A site where exposed hydrophobic side chains lie among charges and open stretches of backbone poses a mixed chemical problem: a binder must cover the greasy surface while giving partners to the polar groups it shields from water. Here a nanobody faced such a site, made of helices, loops and strands, on a bacterial partition protein.

Target sequence: MIAFESKAVINPTAFKEVLLVGGVESATIRVADKGLVLVLRIAGEDRILGQYRGGPRYFRSLDGAVSLLIQHGIYQLEADVKGWKPKTLTKKGGELLSGISIEP

Starting nanobody sequence: EVQLVESGGGLVQPGGSLTLSCAASGFTFSLRVMAWYRQAPGKKRELVAGILPFGSTRYDDSVKGRFTISRDNAKNSVYLQMNSLRAEDTAVYYCARIEYGLRGGSDIVWGQGTLVTVSS

Here is the predicted structure of the unmutated complex.
């Protein structure tokens, strides 16, 4: 098992440059300690989408991660959701904040 | 059938302007990454400018401030406005659609190209 945090981070500028040359081979949403991350396969290696400030970008919901992919022209993806607890599986009736509260 | 048809190329003097157009058909244009590439004689095809589905743009450093990519989703078209043209901008310009699949990476569809010649 390769540790998730050992993967190299790709910053958003480099990600957009790779997108324009057809360089994203696949996109996978995965669960990490601080939330969901986007894992991009680029030039045969896995990269975690980062932040402009550095370090991985974490998403609070699948909808947020998928929204970013859609904005970047990626409409087919995989998700490894082992360990993710979506709002609809909490017995507290969705009292936890998520991206769901944004939509009518 | 997916098709990209470029137009607007020609001969222009240094400092001049041209607008390239690319008419797209056979796919959902508004959902795709579109780009302009160019290939000068003896050189590799290189990215000039790209536009993401929601309008975010990026440019090669050599054309920043002089070229503007845009899209018109109602007309299924992408444009490249080229101002302050220089001799080094001489190339065949290609429109490209970049689509990302679940496996096997990307699929890039190319147009036929349109020649831009910048010469006195």
């Amino acid at each position: 098992m390769i540790a998730f945090e050992s993967k190299a981070v790709i910053n958003p500028t480099a990600f957009k440059e790779v997108l324009l040359v057809g360089g994203v081979e696949s996109a996978t949403i995965r669960v990490a300690d601080k939330g969901l991350v986007l894992v991009l396969r680029i030039a045969g290696e896995d990269r975690i989408l980062g932040q402009y400030r550095g370090g991985p970008r974490y998403f609070r919901s699948l909808d947020g991660a998928v929204s970013l992919l859609i904005q970047h022209g990626i409409y087919q993806l995989e998700a490894d959701v082992k360990g993710w607890k979506p709002k609809t599986l909490t017995k507290k009736g969705g009292e936890l904040l998520s991206g769901i509260s944004i939509e009518p | 059938e997916v098709q990209l048809v470029e137009s607007g190329g020609g001969l222009v003097q240094p400092g001049g302007s041209l607008t390239l157009s690319c008419a797209a058909s056979g796919f959902t244009f508004s959902l795709r990454v579109m780009a302009w590439y160019r290939q000068a004689p003896g050189k590799k095809r290189e990215l000039v400018a790209g536009i993401l589905p929601f309008g975010s743009t990026r440019y090669d450093d050599s054309v920043k401030g002089r070229f503007t990519i845009s899209r018109d989703n109602a007309k299924n078209s992408v444009y490249l406005q080229m101002n302050s043209l220089r001799a080094e901008d001489t190339a065949v310009y290609y429109c490209a659609r970049i689509e990302y699949g679940l496996r096997g990476g990307s699929d890039i569809v190319w147009g036929q190209g349109t020649l831009v010649t910048v010469s006195s």

All structures and outcomes below were computed by a predictive model, with no experimental check. Residues are numbered sequentially along each chain, not by an antibody scheme.

At the start, the binder's framework met target Leu20, and CDR1 touched target Tyr75. CDR2 spanned the target helices bearing Lys16 and His72, while CDR3 reached from the target's Leu19 and Gly22 to its Glu78. Each trial edited the binder and was compared with the reference, the best design up to that point.

## Trial 1: G50F, I98L and G104N

Combining G50F in CDR2 with I98L and G104N in CDR3 was predicted to diminish binding greatly. Binder Ile98 had rested against target Leu20, while Gly50 and Gly104 had grazed target Leu20 and Glu25, respectively. The variant could not be placed reliably, and the trial did not separate the three edits.

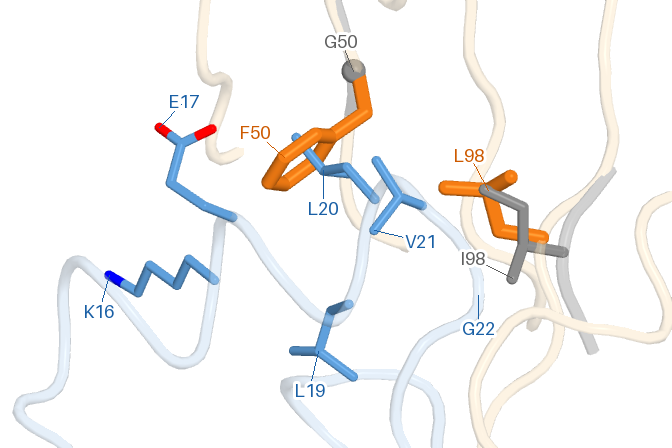
I98L and G50F laid onto the earlier pose near target Leu20 and Val21, with old side chains gray, new ones orange and target residues blue. These views use one predicted model apiece and draw its polar contacts as dashes; some don't hold up in repeat predictions, and the text doesn't count them.

## Trial 2: G50V

With G50V alone, the design ranked far lower. Binder Gly50 had lain just within reach of target Leu20, and with valine no dependable complex emerged. Glycine has no side chain, so it probably left room that the leucine needed.

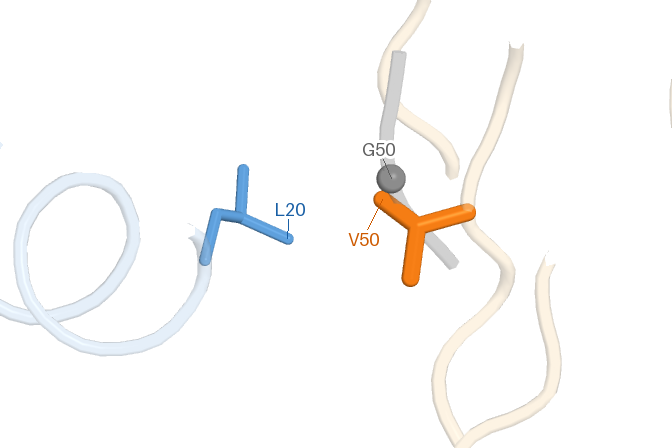
G50V beside target Leu20.

## Trial 3: Y100D

The CDR3 edit Y100D was predicted to be very harmful. The tyrosine had hydrogen-bonded to the backbone of target Leu19, Gly22 and Gly23 and lain against target Val24 and Ile74. The variant's position was uncertain, but a short, charged aspartate could plausibly neither span that distance nor cover the hydrophobic surface.

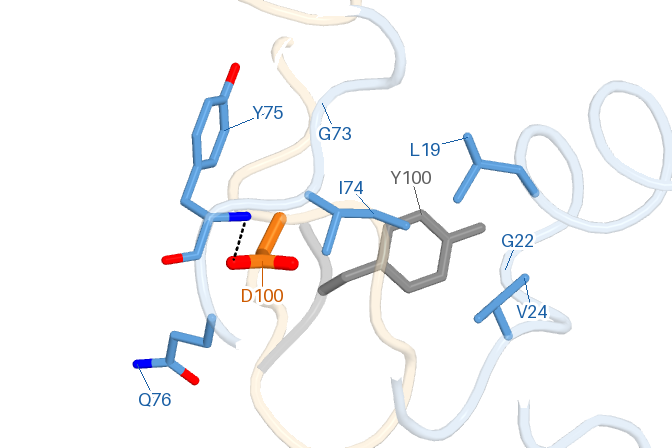
Y100D among target Leu19, Gly22, Val24 and Ile74.

## Trial 4: R58Y

R58Y, in CDR2, was predicted to boost binding greatly and became part of the reference. Arginine had contacted target Lys16, Glu17 and Leu20, forming a salt bridge with Glu17. Tyrosine kept these neighbors, exchanged the bridge for a hydrogen bond and also reached target Thr13. The backbone of binder Thr57 gained a hydrogen bond to target Lys16, although CDR3 lost links to target Glu25 and Glu78. A neutral ring may cover this helix better than a positive charge next to a lysine.

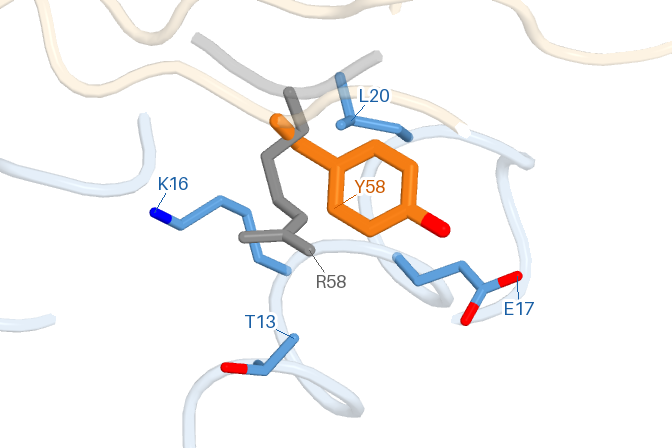
R58Y with target Thr13, Lys16, Glu17 and Leu20.

## Trial 5: V33Y

V33Y, in CDR1, made the design far less likely to bind, by the model. Valine had sat against target Leu20, whereas the tyrosine variant found no convincing placement. The ring was probably too large for this space.

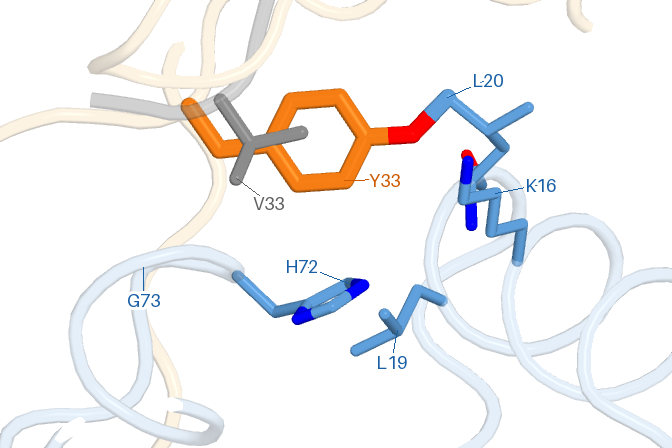
V33Y near target Leu19, Leu20 and His72.

## Trial 6: L52F

The CDR2 edit L52F was predicted to be harmless, ranking about level, and was not kept. Phenylalanine retained leucine's contacts with target Lys16, Leu19 and His72 and added Leu20. Binder Ser56 and Thr57, however, lost their hydrogen bonds to target Lys16, perhaps canceling the gain.

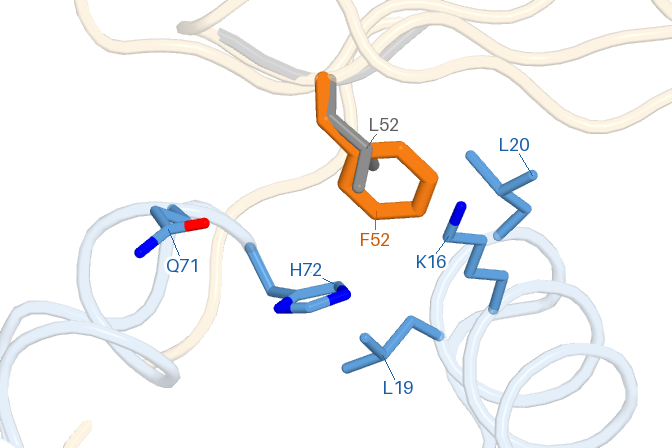
L52F among target Lys16, Leu19, Leu20 and His72.

## Trial 7: Y100R

Y100R ranked far lower. In this reference, binder Tyr100 lay against target Val24 and Ile74, and arginine kept only the Val24 contact. Binder Thr57 also lost its bond to target Lys16. A flexible, charged chain appeared to be a poor substitute for a ring on this hydrophobic patch.

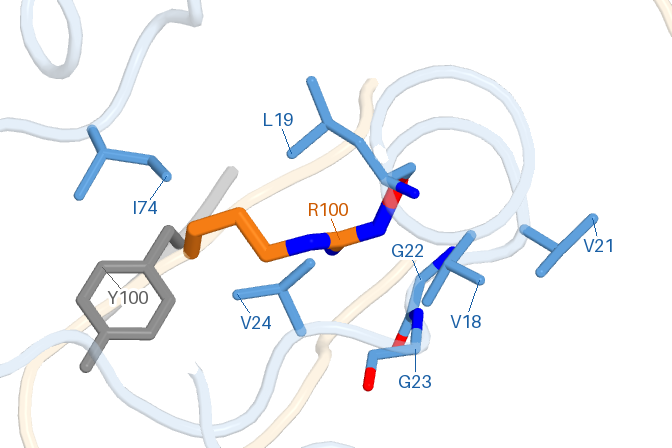
Y100R near target Gly22, Val24 and Ile74.

## Trial 8: G50F

On its own, G50F was predicted to diminish binding sharply. Glycine had skimmed target Leu20, and phenylalanine, like valine, left no reliable complex, again suggesting crowding. This edit could therefore have sufficed to cause the first trial's result.

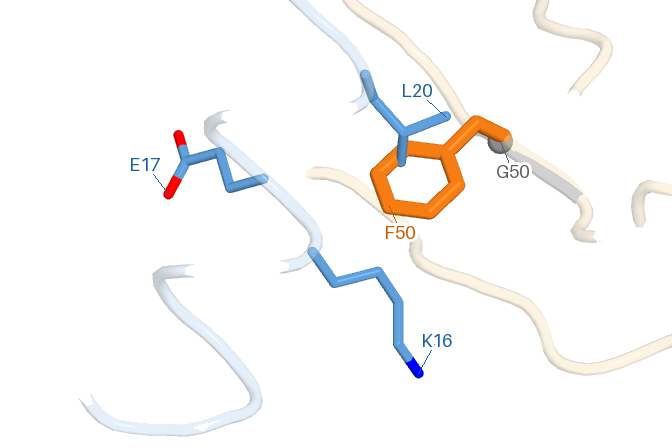
G50F laid onto the earlier pose beside target Lys16, Glu17 and Leu20.

## Trial 9: L52Q

By the model, L52Q left the design much less likely to bind. Leucine had nestled among target Lys16, Leu19 and His72, but the glutamine variant could not be positioned with confidence. Since phenylalanine was tolerated, polarity was a likelier cause than size.

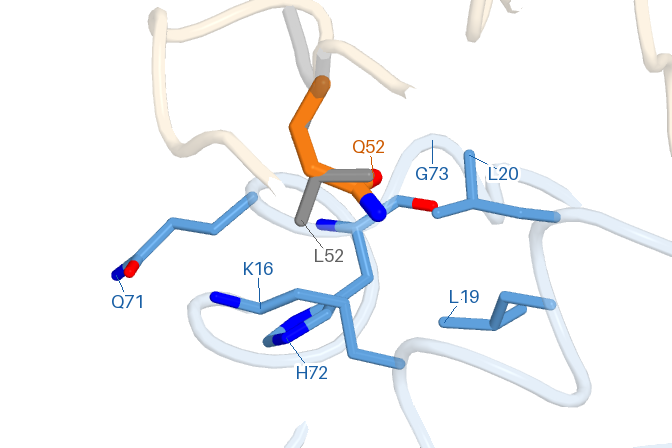
L52Q near target Lys16, Leu19 and His72.

## Trial 10: S106A

S106A, in CDR3, was predicted to be helpful and was carried forward. Alanine kept serine's contact with target Gly22 and added a hydrogen bond between their backbones. Binder Arg103 regained its salt bridge with target Glu78, and binder Gly104 made a backbone bond with target Glu25. Because a methyl group cannot form such bonds itself, the benefit probably came from how the loop settled.

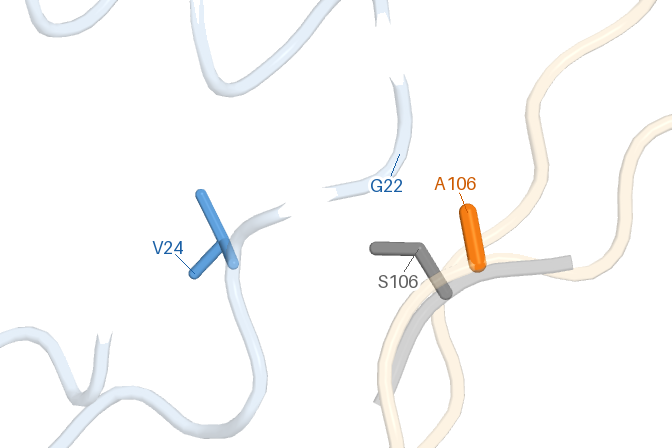
S106A beside target Gly22 and Val24.

## Trial 11: G104P

The variant carrying G104P ranked lower. Proline touched target Glu25 but lost glycine's backbone hydrogen bond to it. Binder Leu102 also let go of target Gln76 and Leu77, and binder Arg103 of target Glu78. Proline lacks an amide hydrogen and restricts the backbone, and either property could have unsettled the loop.

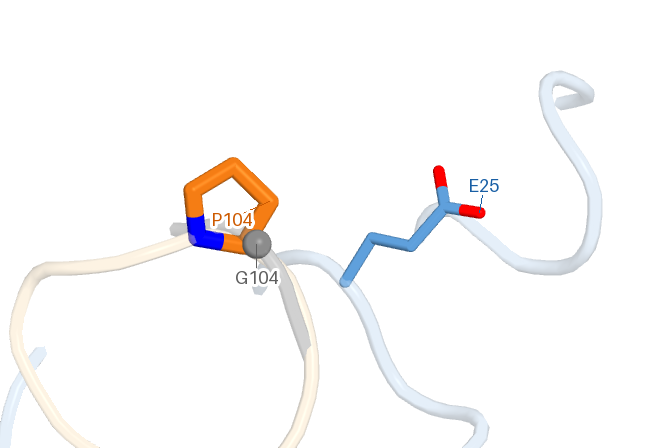
G104P beside target Glu25.

## Trial 12: V33I, S56D and Y58E

Together, V33I, S56D and Y58E were predicted to leave binding about unchanged, so the reference stayed. Binder Ile33 met target Leu19 and Gly73 more closely than valine had, and both new acids formed salt bridges with target Lys16. In exchange, binder Glu58 lost tyrosine's contact with target Thr13 and sat near the like charge of target Glu17, while binder Thr57 lost its backbone bond. Gains and losses may have balanced.

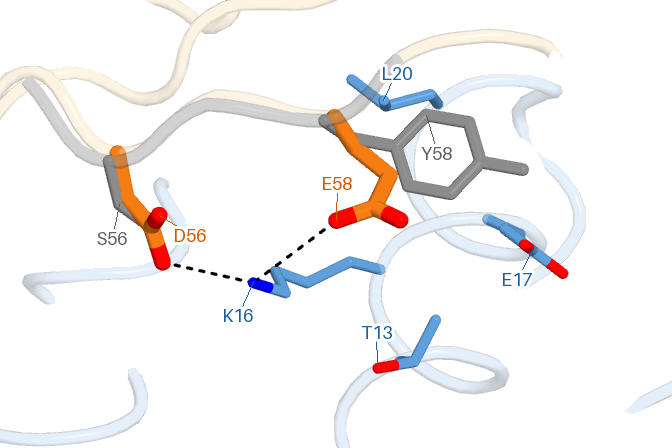
Y58E and S56D with target Thr13, Lys16, Glu17 and Leu20.

## Trial 13: T57N, Y58R and I98L

The set T57N, Y58R and I98L was predicted to be very harmful. Binder Asn57 made no lasting contact where threonine had bonded to target Lys16, and binder Arg58 brought positive charge near that lysine. Binder Leu98 kept target Leu20 and added Val21. The earlier comparison of arginine with tyrosine made Y58R a suspect, although its share was not isolated here.

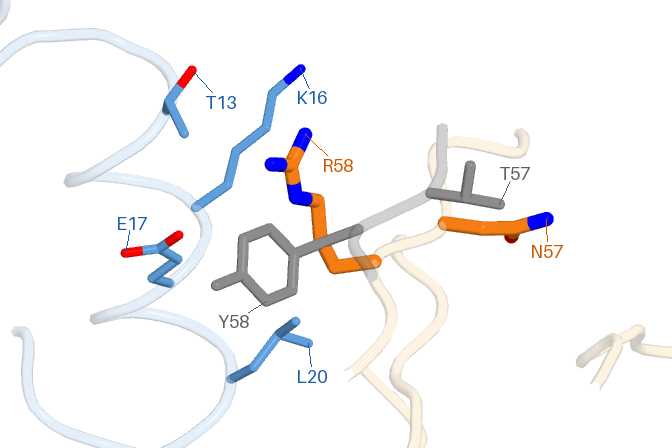
Y58R and T57N near target Lys16, Glu17 and Leu20.

## Trial 14: L31Y, P53Q and S56P

With L31Y in CDR1 and P53Q and S56P in CDR2, the design ranked far lower. Binder Tyr31 kept the backbone bond to target Tyr75 but lost leucine's packing there. Binder Gln53 met target Ile70 and Gln71 instead of Gly73, and binder Pro56 touched target Gln71 instead of bonding to Lys16. New contacts apparently failed to repay those lost, though no one edit could be blamed.

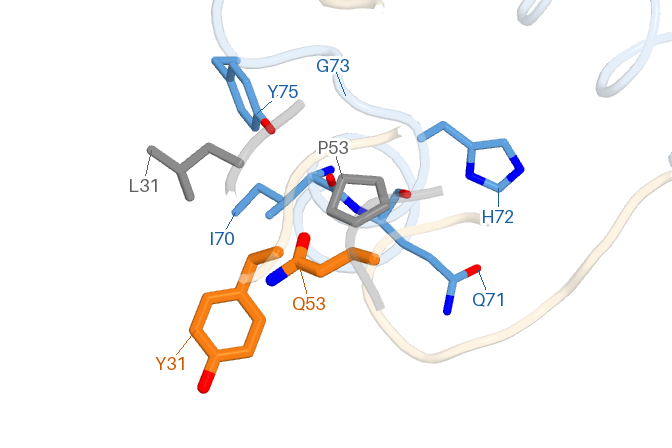
P53Q and L31Y with target Ile70, Gln71, Gly73 and Tyr75.

## Trial 15: G101L

G101L, in CDR3, was predicted to diminish binding. Glycine and leucine both only brushed target Gln76, so the local contact did not explain this. Binder Ile98 lost its contact with target Leu20, and Tyr100 and Gly104 lost hydrogen bonds to target Gly22 and Glu25, respectively, suggesting a change in loop shape.

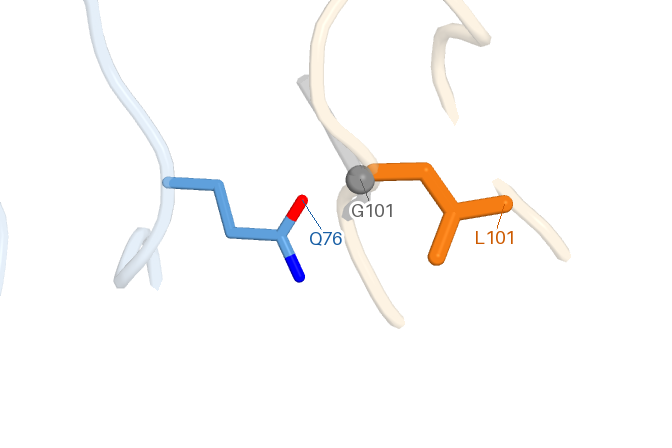
G101L beside target Gln76.

## Trial 16: P53F

P53F made binding far less likely, by the model. Proline had fitted against target Gly73, whereas phenylalanine met target Val31 and Ala32 in a shifted complex. Binder Leu31 left target Tyr75, and binder Leu52 left target His72. The larger ring probably could not fit the original arrangement.

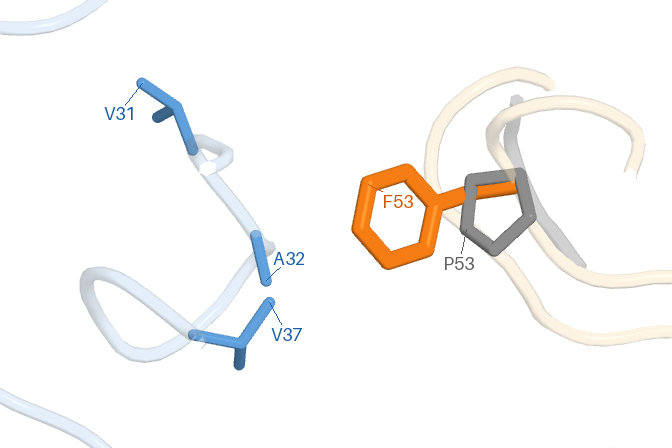
P53F near target Val31, Ala32 and Val37, with the old binder laid onto the new pose.

## Trial 17: Y100L

Y100L was predicted to diminish binding greatly. Leucine contacted target Val24, Glu25, Ser26 and Ile74 but lost tyrosine's hydrogen bonds to the backbone of target Leu19, Gly22 and Gly23. Other CDR3 contacts disappeared too. Hydrophobicity alone seemed insufficient at this position.

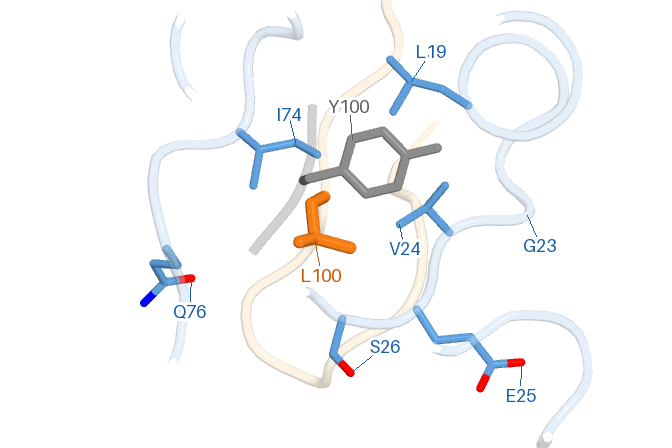
Y100L among target Leu19, Val24, Glu25, Ser26 and Ile74.

## Trial 18: L52F, F54G and G101R

The combination of L52F, F54G and G101R ranked higher and became the reference. Binder Phe52 again added target Leu20. Binder Gly54 traded the ring's contacts with target Ile70 and Gln71 for a backbone hydrogen bond to Gln71, while binder Arg101, like glycine, scarcely reached target Gln76. Binder Pro53 gained target His72, although binder Ser56 and Ala106 lost hydrogen bonds. Removing one ring may have helped CDR2 accommodate another, but the gain could be assigned only to the set.

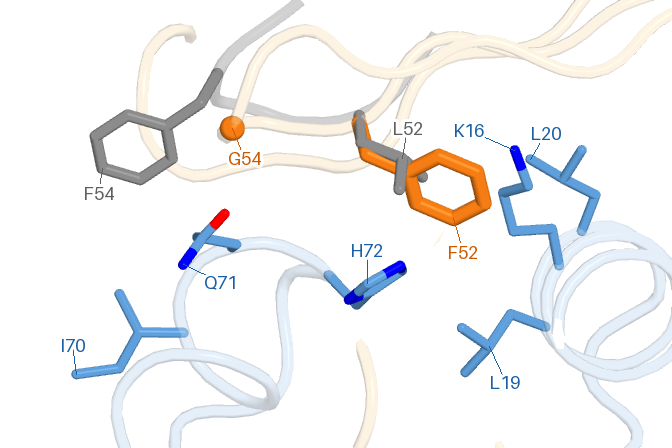
L52F and F54G with target Lys16, Leu20, Gln71 and His72.

## Trial 19: G50F

Applied to this reference, G50F was predicted to be very harmful. Glycine's light contact with target Leu20 again gave way to an unreliable complex, so the altered CDR2 had apparently opened no extra room.

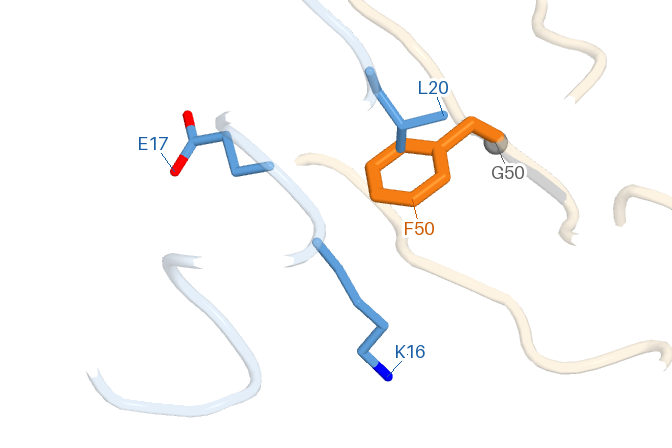
G50F overlaid on the earlier pose near target Lys16, Glu17 and Leu20.

## What the predictions favored

The best design came from trial 18 and carried L52F, F54G, R58Y, G101R and S106A. It ranked far higher than the start, with a confidently predicted interface.

Final sequence: EVQLVESGGGLVQPGGSLTLSCAASGFTFSLRVMAWYRQAPGKKRELVAGIFPGGSTYYDDSVKGRFTISRDNAKNSVYLQMNSLRAEDTAVYYCARIEYRLRGGADIVWGQGTLVTVSS

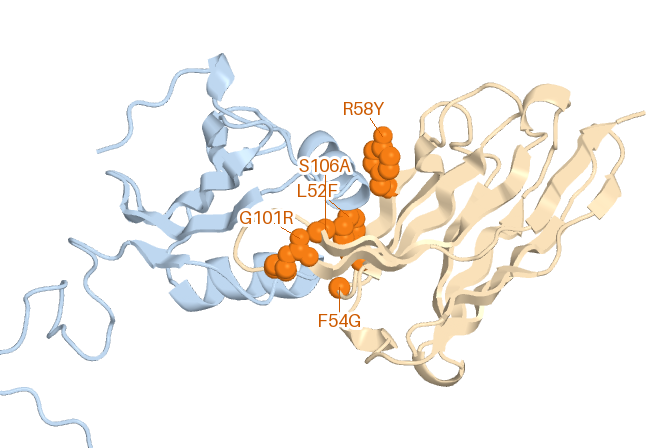
The whole final complex, with the target pale blue, the binder pale orange and side chains that differ from the start as orange spheres.

The predictions favored a close hydrophobic fit around target Leu20, supplied by binder Leu47, Phe52, Tyr58 and Ile98, with binder Tyr37 bonding to its backbone. Binder position 52 accepted leucine or phenylalanine. At position 58, tyrosine was preferred to arginine, and glutamate was tolerated in combination. Position 100 favored tyrosine over every replacement tried, probably because it both covered target Val24 and Ile74 and bonded to the nearby backbone.

Around this core, the favored binder made backbone hydrogen bonds from Leu31, Gly54, Thr57 and Leu102 to target Tyr75, Gln71, Lys16 and Gln76, respectively. Its Gly104 and Gly105 paired with target Glu25, its Arg103 formed a salt bridge with target Glu78, and alanine was preferred to serine at its position 106. The model argued against enlarging binder Gly50, placing aromatic rings at 33 or 53, and introducing glutamine at 52, leucine at 101 or proline at 104.